# Fitting a minibinder to a Paenibacillus C40 family peptidase

The most distinctive residue at this site on the target, a C40 family peptidase from Paenibacillus, was a loop aspartate that met both the backbone and the side chains of a 64-residue minibinder. All structures and binding outcomes here were predicted computationally, not measured.

Target sequence: MNTRALISYAKRYVGIQYRYDNPPIRFDCSSFVRHVFAKQGIRLPRTVLNQATVGMETQTDSLRVADLLFFYVKDKHPTDDIPGHVGIYAGKRQMIHCIPTSNIFLTSIDKPHWRRTFLFARTIYDDS

Starting binder: QRLRVDVLVRVDGAYILAPRPEGGRPVPVRVLLPSGRVVDLEARALDPAALQRIAEEAERRAAQ

Modelled complex:
Amino acid sequence: MNTRALISYAKRYVGIQYRYDNPPIRFDCSSFVRHVFAKQGIRLPRTVLNQATVGMETQTDSLRVADLLFFYVKDKHPTDDIPGHVGIYAGKRQMIHCIPTSNIFLTSIDKPHWRRTFLFARTIYDDS
Amino acid sequence: QRLRVDVLVRVDGAYILAPRPEGGRPVPVRVLLPSGRVVDLEARALDPAALQRIAEEAERRAAQ
Repeated sequence: MNTRALISYAKRYVGIQYRYDNPPIRFDCSSFVRHVFAKQGIRLPRTVLNQATVGMETQTDSLRVADLLFFYVKDKHPTDDIPGHVGIYAGKRQMIHCIPTSNIFLTSIDKPHWRRTFLFARTIYDDS
Repeated sequence: QRLRVDVLVRVDGAYILAPRPEGGRPVPVRVLLPSGRVVDLEARALDPAALQRIAEEAERRAAQ
């Protein structure tokens, strides 16, 4: 997997330019992740929960570029340990993620909301 | 209370969440059933056969 190319492609979706130039494909958080990885020839499942079952676990203090970061979303699942949101680690304590509908941001994972809701990370390997 | 989720696997449409077992002690296990209900169990192992039994036990408890 070429993580530089993956992140460069994902960054094309950030901001106002994406909203004006992009076709009418509607993303949520996991479909955006799936789309970005598909450009690198890596097939991921459609849903947050299924994406959380792939790859190898990793910890916040050992994150690698292109790791998937998983967060809970208040009131989305019965308990706060079930992942409800996913983003792509972009290095420098930042992630690229989509907040419905099709709002893609580059966000610090050290902001209080994201620190508080973080569950775990997954490293995706290309040899599946 | 939030579990440490080292393991998250899908079995028969359910999702099993657990910390990694260490030292032979039981670990808490949380099962999200296809219905959306959550069942809390304990387990000593998380090999494929054990995961299947966990999913089946969770379904049985949810039916009670």

That aspartate, D81, formed a salt bridge with binder R30 and a backbone hydrogen bond with L3, while R2 lay against it. Binder L17, L32 and V38 covered P78 and I82 on the same target loop. Binder V5 and L8 rested on target F120, and Y15 sat against the target helix carrying L49, N50 and T53. Each step edited the working design, meaning the best binder so far.

## The target loop from P78 to P83

Step 1 was R20S+L32V. So, this variant versus the starting binder: it was predicted to bind far more weakly. Binder loop residue R20 had formed a salt bridge with target E57, and L32, on the third strand, had covered target P78 and I82. The variant could not be placed reliably, leaving it unclear whether the lost charge or the shorter side chain mattered more.

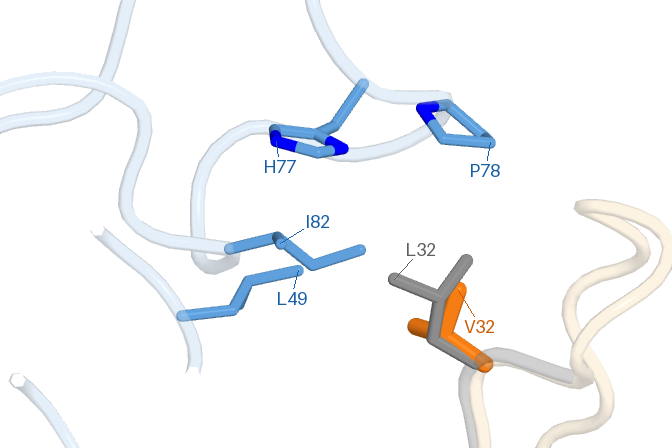
L32V overlaid on the earlier pose near target L49, H77, P78 and I82, with the old side chain gray, the new one orange and target residues blue. In every panel, a dashed line is a polar contact in that particular model; the text follows the consensus of the predictions, so the two can differ.

Step 2, R2H+V9Y, was expected to come out far behind the working design if tested. Binder R2 had reached from its loop to target Y72, D80, D81 and L119, while V9, on the first strand, only grazed target T53. No trustworthy complex emerged. Histidine may have lacked the reach and charge for the two aspartates, although the bulky tyrosine could also have interfered.

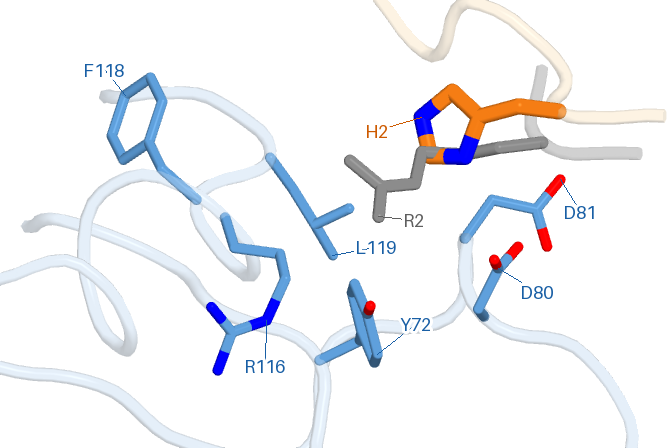
R2H among target Y72, D80, D81, R116, F118 and L119.

In step 3, the L17K+V38I form was predicted to grip the target much less tightly. Binder L17, on the second strand, had leaned on target I82, and V38, on the fourth, on target P78. A charged lysine seemed a poor partner for isoleucine, but without a dependable pose that remained an inference.

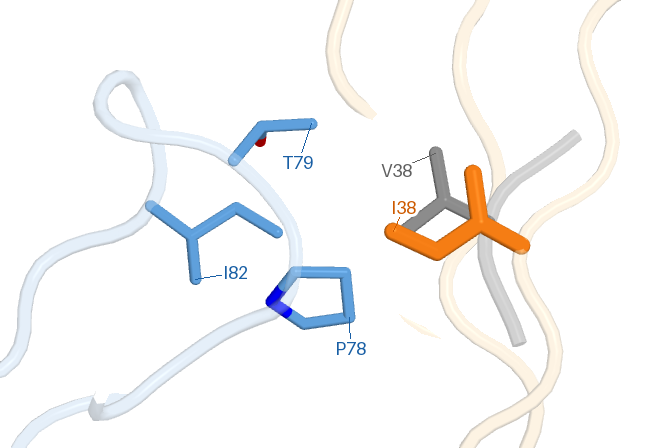
V38I beside target P78, T79 and I82.

Step 4 brought V7A+L17Q, which according to the model sharply decreased binding. Binder V7, on the first strand, had merely brushed target R122, whereas L17 again gave up a hydrophobic side chain facing I82. The new contacts were uncertain, and the starting binder remained the working design.

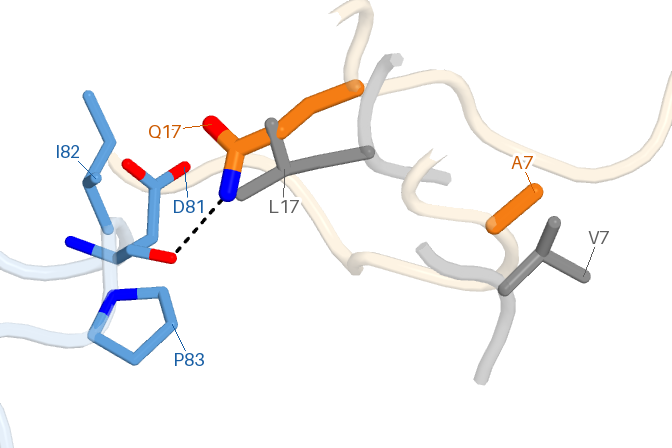
V7A+L17Q with target D81, I82 and P83.

## The first strand and the surface around target F120

Step 5 set V9R+E59R against the working design: the variant was predicted to bind tighter. Binder R9 skimmed target T53 just as valine had, and position 59, in the binder's helix, made no lasting contact before or after. The contacts did not explain the gain, though added positive charge may have suited the site's acidic residues. Both edits were carried forward.

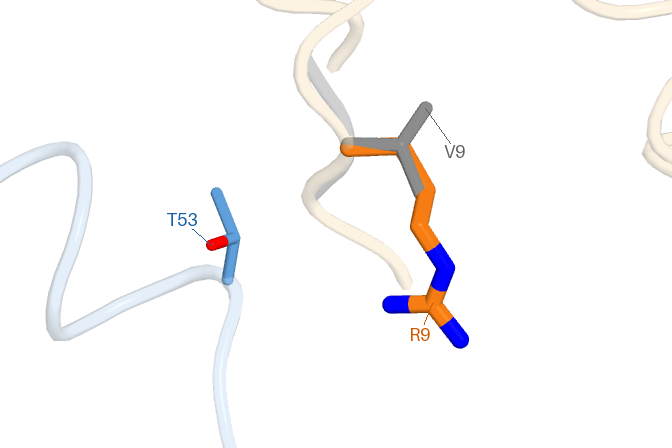
V9R next to target T53.

Step 6, L3P+L8M+E57T, was expected to finish behind the new working design and was dropped. On the first strand, binder M8 kept target P83, lost F120, and gained L49, A52 and a backbone hydrogen bond to R122. Binder P3 lost its hold on target D81, plausibly because proline has no backbone NH to donate, and this may have outweighed the new packing. The binder's own position 57, in its helix, had no stable contact either way.

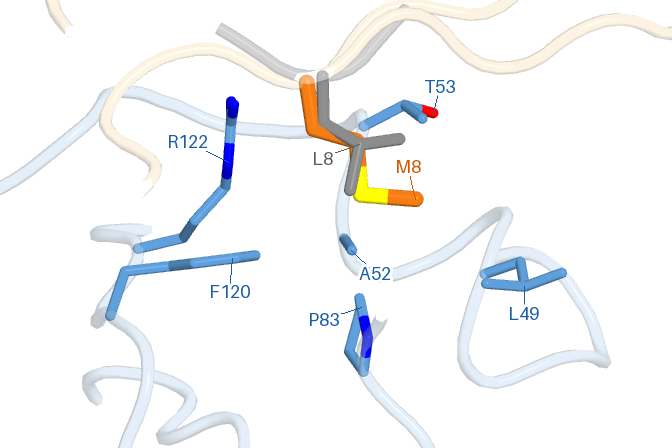
L8M among target L49, A52, T53, P83, F120 and R122.

The D6H+L8T form in step 7 had a much looser predicted grip. Binder H6, on the first strand, packed against target E57 and hydrogen bonded to it, where aspartate had hardly made contact. But binder T8 reached only target A52, giving up P83 and F120. A small polar side chain probably left too much of that hydrophobic surface uncovered.

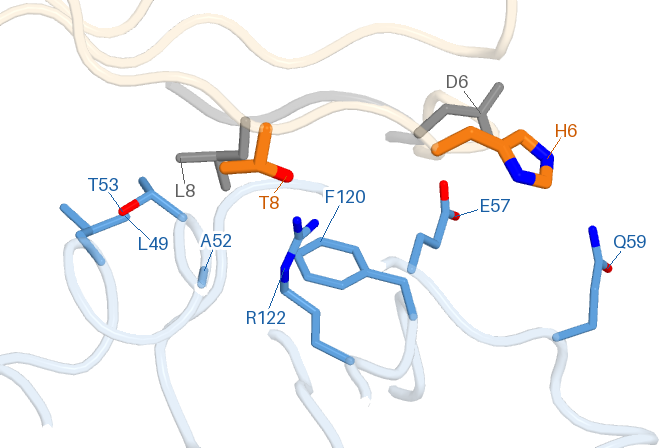
D6H+L8T with target residues including A52, E57, F120 and R122.

According to the model, L3R+V5I in step 8 greatly decreased binding. Binder R3 formed a salt bridge with target D81 in place of leucine's packing and backbone hydrogen bond. In the same binder loop, I5 kept target F120 and added D81. The charge pair may have been a poor substitute for the backbone bond, or the larger isoleucine may have shifted the loop.

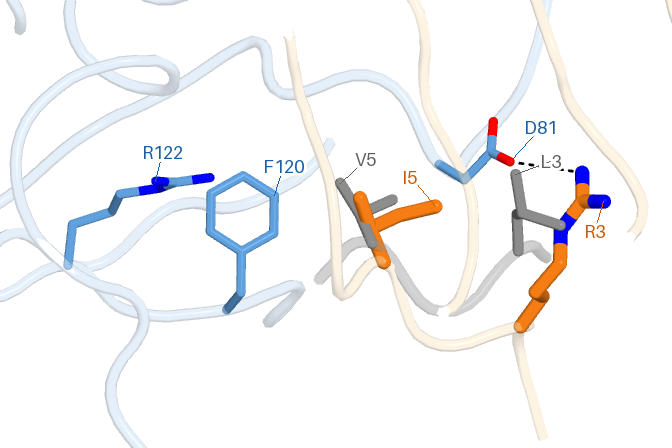
L3R+V5I near target D81, F120 and R122.

Step 9 was L8N+L17Y+V38E, and against the working design it was computed to bind far more weakly. These binder positions had supplied hydrophobic contacts to target P83 and F120, to I82, and to P78, respectively. No convincing pose remained. Making all three more polar probably cost packing, but no single edit could be blamed.

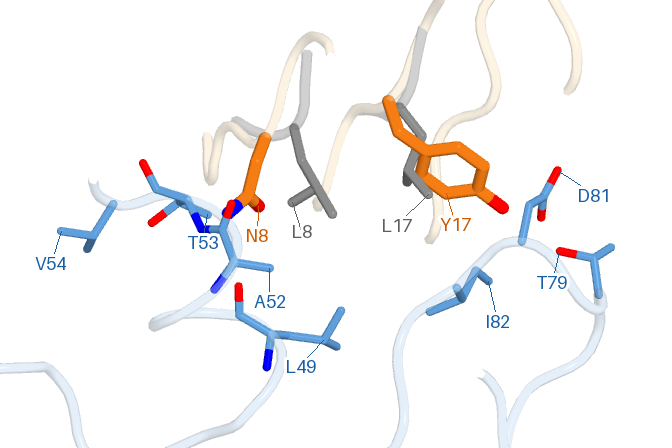
L8N+L17Y overlaid on the earlier pose, with target residues including L49, A52, T53, D81 and I82.

Step 10, V7I+L8F, was expected to come out ahead in a test. Binder F8 retained target P83 and F120 while adding L49, A52, T53 and a backbone hydrogen bond to R122. Binder I7 made no persistent contact, so the ring spanning the patch was the likelier cause, though it was never tried alone. Elsewhere, binder L17 gained packing against target D81 as L3 lost it. Both edits joined the working design.

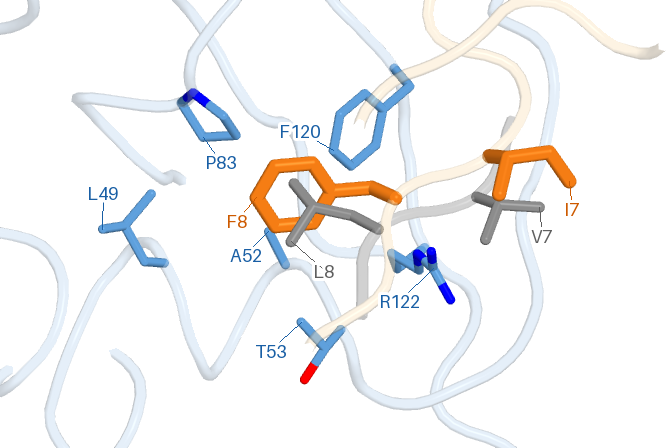
V7I+L8F with target L49, A52, T53, P83, F120 and R122.

## The rim and the surface around target L49

In step 11, the A14M+E22R+P26V form was predicted to grip the target more tightly. Binder position 14 lay on the second strand and positions 22 and 26 in a loop, none in steady contact before or after. Binder L32 newly reached target L49, so an indirect adjustment was possible, but the edited residues' contacts offered no explanation. All three edits were kept.

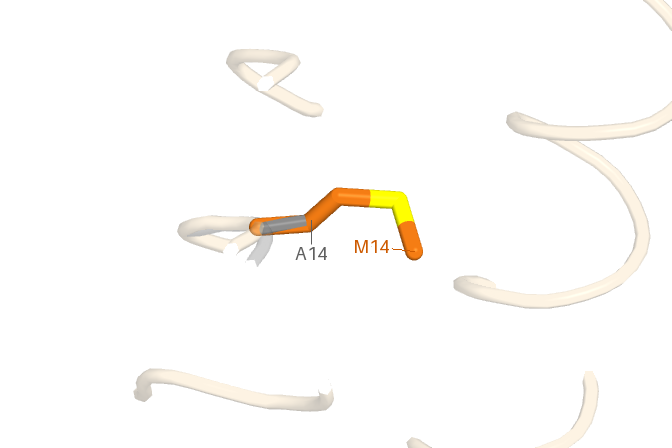
A14M, with no target residue near enough to be drawn.

Step 12 introduced F8D+L32D, which drastically decreased modelled binding. Binder F8 had covered the patch between target L49 and F120, and L32 had bridged target L49 and I82. The variant found no reliable placement. Burying carboxylates against nonpolar side chains strips away their water with little in return, which likely accounted for the loss.

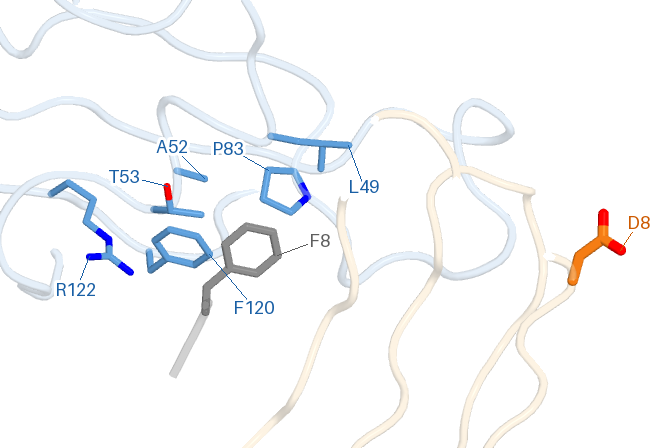
F8D overlaid on the earlier pose among target L49, A52, T53, P83, F120 and R122.

## The target's D80 and D81 pair and its neighbours

Step 13 compared R2H+V5I with the working design: predicted binding was far weaker. Binder R2 had lain against target Y72, D80 and D81 and hydrogen bonded to the backbones of R116 and F118. H2 only brushed the aspartates, while binder I5 again added target D81 to its F120 contact. Losing arginine's network looked the likelier cause, although V5I had also been part of an earlier large loss.

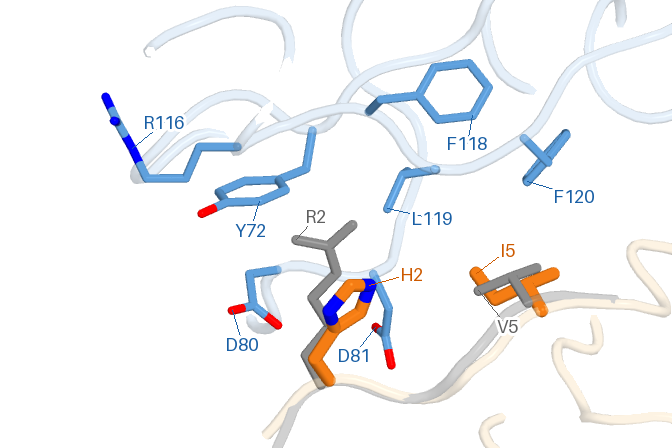
R2H+V5I with target residues including Y72, D80, D81, R116, F118 and F120.

If tested, step 14's R10Q+L32I+V38A was expected to trail by a wide margin. Binder R10, on the first strand, had only skirted target N50 and T53, but L32 had engaged target L49 and I82, and V38 had covered P78. The new pose was unreliable. Branching closer to the backbone at 32 or trimming 38 may have spoiled the fit, even though both stayed nonpolar.

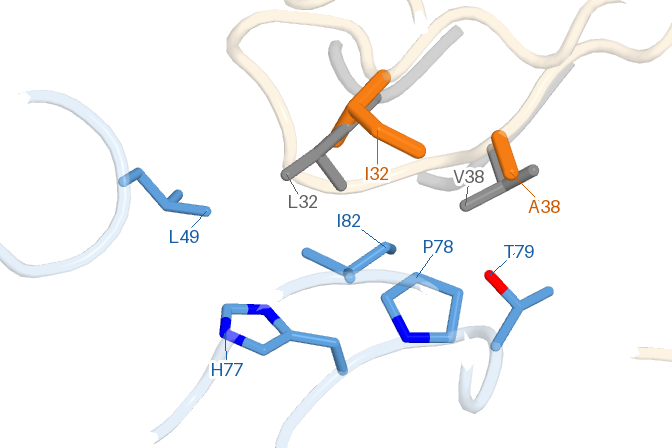
L32I+V38A near target L49, H77, P78, T79 and I82.

The L3H+L17N+R30K form in step 15 was computed to hold the target much less tightly. All three binder positions had met target D81: L3 through a backbone hydrogen bond, L17 through packing shared with I82, and R30, on the third strand, through a salt bridge and packing that extended to T79. Lysine preserved the charge, but with no credible pose the edits' separate effects were unknown.

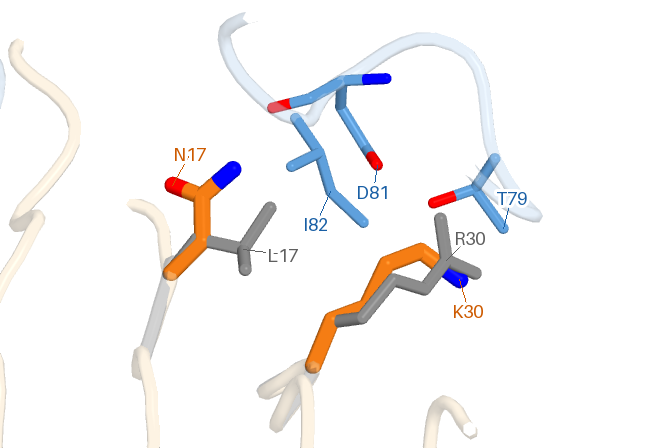
L17N+R30K overlaid on the earlier pose beside target T79, D81 and I82.

According to the model, R2K+G36L in step 16 decreased binding. Binder K2 still lay against target Y72, D80 and D81, but the hydrogen bonds to the R116 and F118 backbones disappeared. On the binder's fourth strand, L36 grazed target P78 as glycine had, and elsewhere V5 gained contact with target D81. This suggested that arginine's branched guanidinium group offered something beyond positive charge.

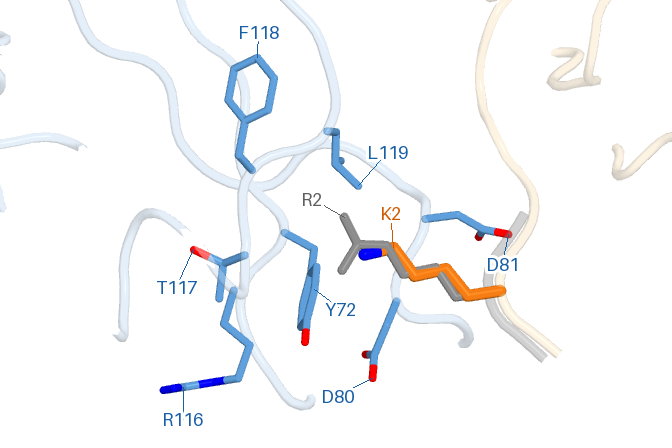
R2K among target Y72, D80, D81 and R116 through L119.

## The target helix at N50 and T53

Step 17 was F8A+Y15E+V38N. Versus the working design, it was predicted to bind far more weakly. Binder Y15, on the second strand, had covered target L49 and T53 and hydrogen bonded to N50. The edits removed both aromatic rings from that helix and put a polar group opposite target P78. No pose could be trusted, and lost hydrophobic cover was the probable reason.

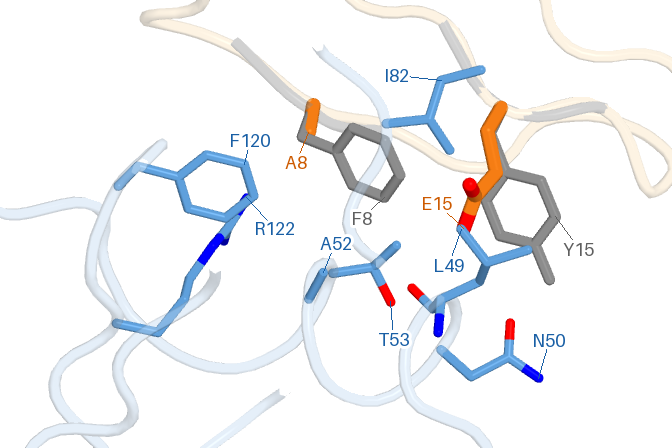
F8A+Y15E overlaid on the earlier pose, with target residues including L49, N50, A52, T53 and F120.

Step 18, I7M+Y15W, was expected to come out behind the working design. Binder W15 kept target L49 and the N50 hydrogen bond but lost T53, while binder R10 gained packing against N50. Binder position 7 scarcely reached target E57 with either side chain. The larger indole may have fitted the helix less well than tyrosine, though methionine could have contributed.

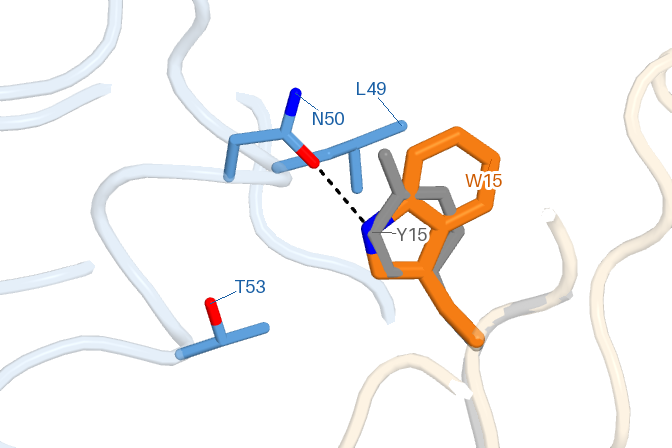
Y15W against target L49, N50 and T53.

## The whole interface

The best design was the one from step 11, carrying V7I+L8F+V9R+A14M+E22R+P26V+E59R. It was predicted to bind far better than the start, with a confidently modelled interface. In that complex, binder R9 formed a salt bridge with target E57, although it also sat near the like charge of target R122.

Final binder: QRLRVDIFRRVDGMYILAPRPRGGRVVPVRVLLPSGRVVDLEARALDPAALQRIAEEARRRAAQ

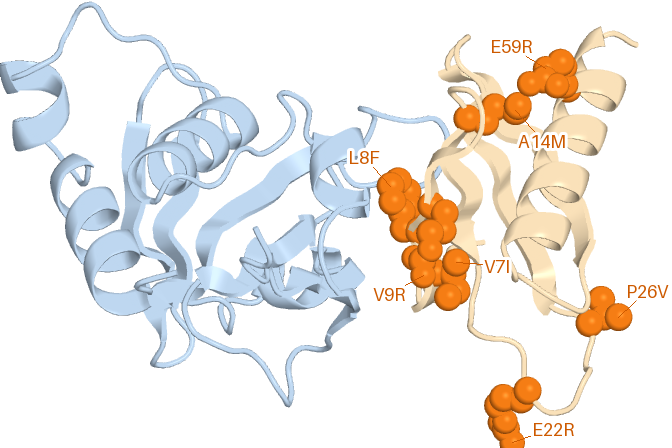
The final complex, with the target pale blue, the binder pale orange and side chains that differ from the start as orange spheres.

The predictions favored phenylalanine at binder position 8, spanning target L49, A52, T53, P83 and F120, and tyrosine at 15 against the helix. Around target D81, they favored arginines at binder positions 2 and 30 and a residue at 3 that preserved the backbone hydrogen bond. Binder V5, L17, L32 and V38 supplied the remaining hydrophobic fit, and added arginines at the rim or away from the interface accompanied gains.

They disfavored small or polar residues at binder position 8, polar or charged ones at 17, shorter substitutes for R2, and even conservative swaps at 5, 32 and 38. Because every edit came with others, these preferences remained inferences, best supported where a retained pose showed which contacts had changed.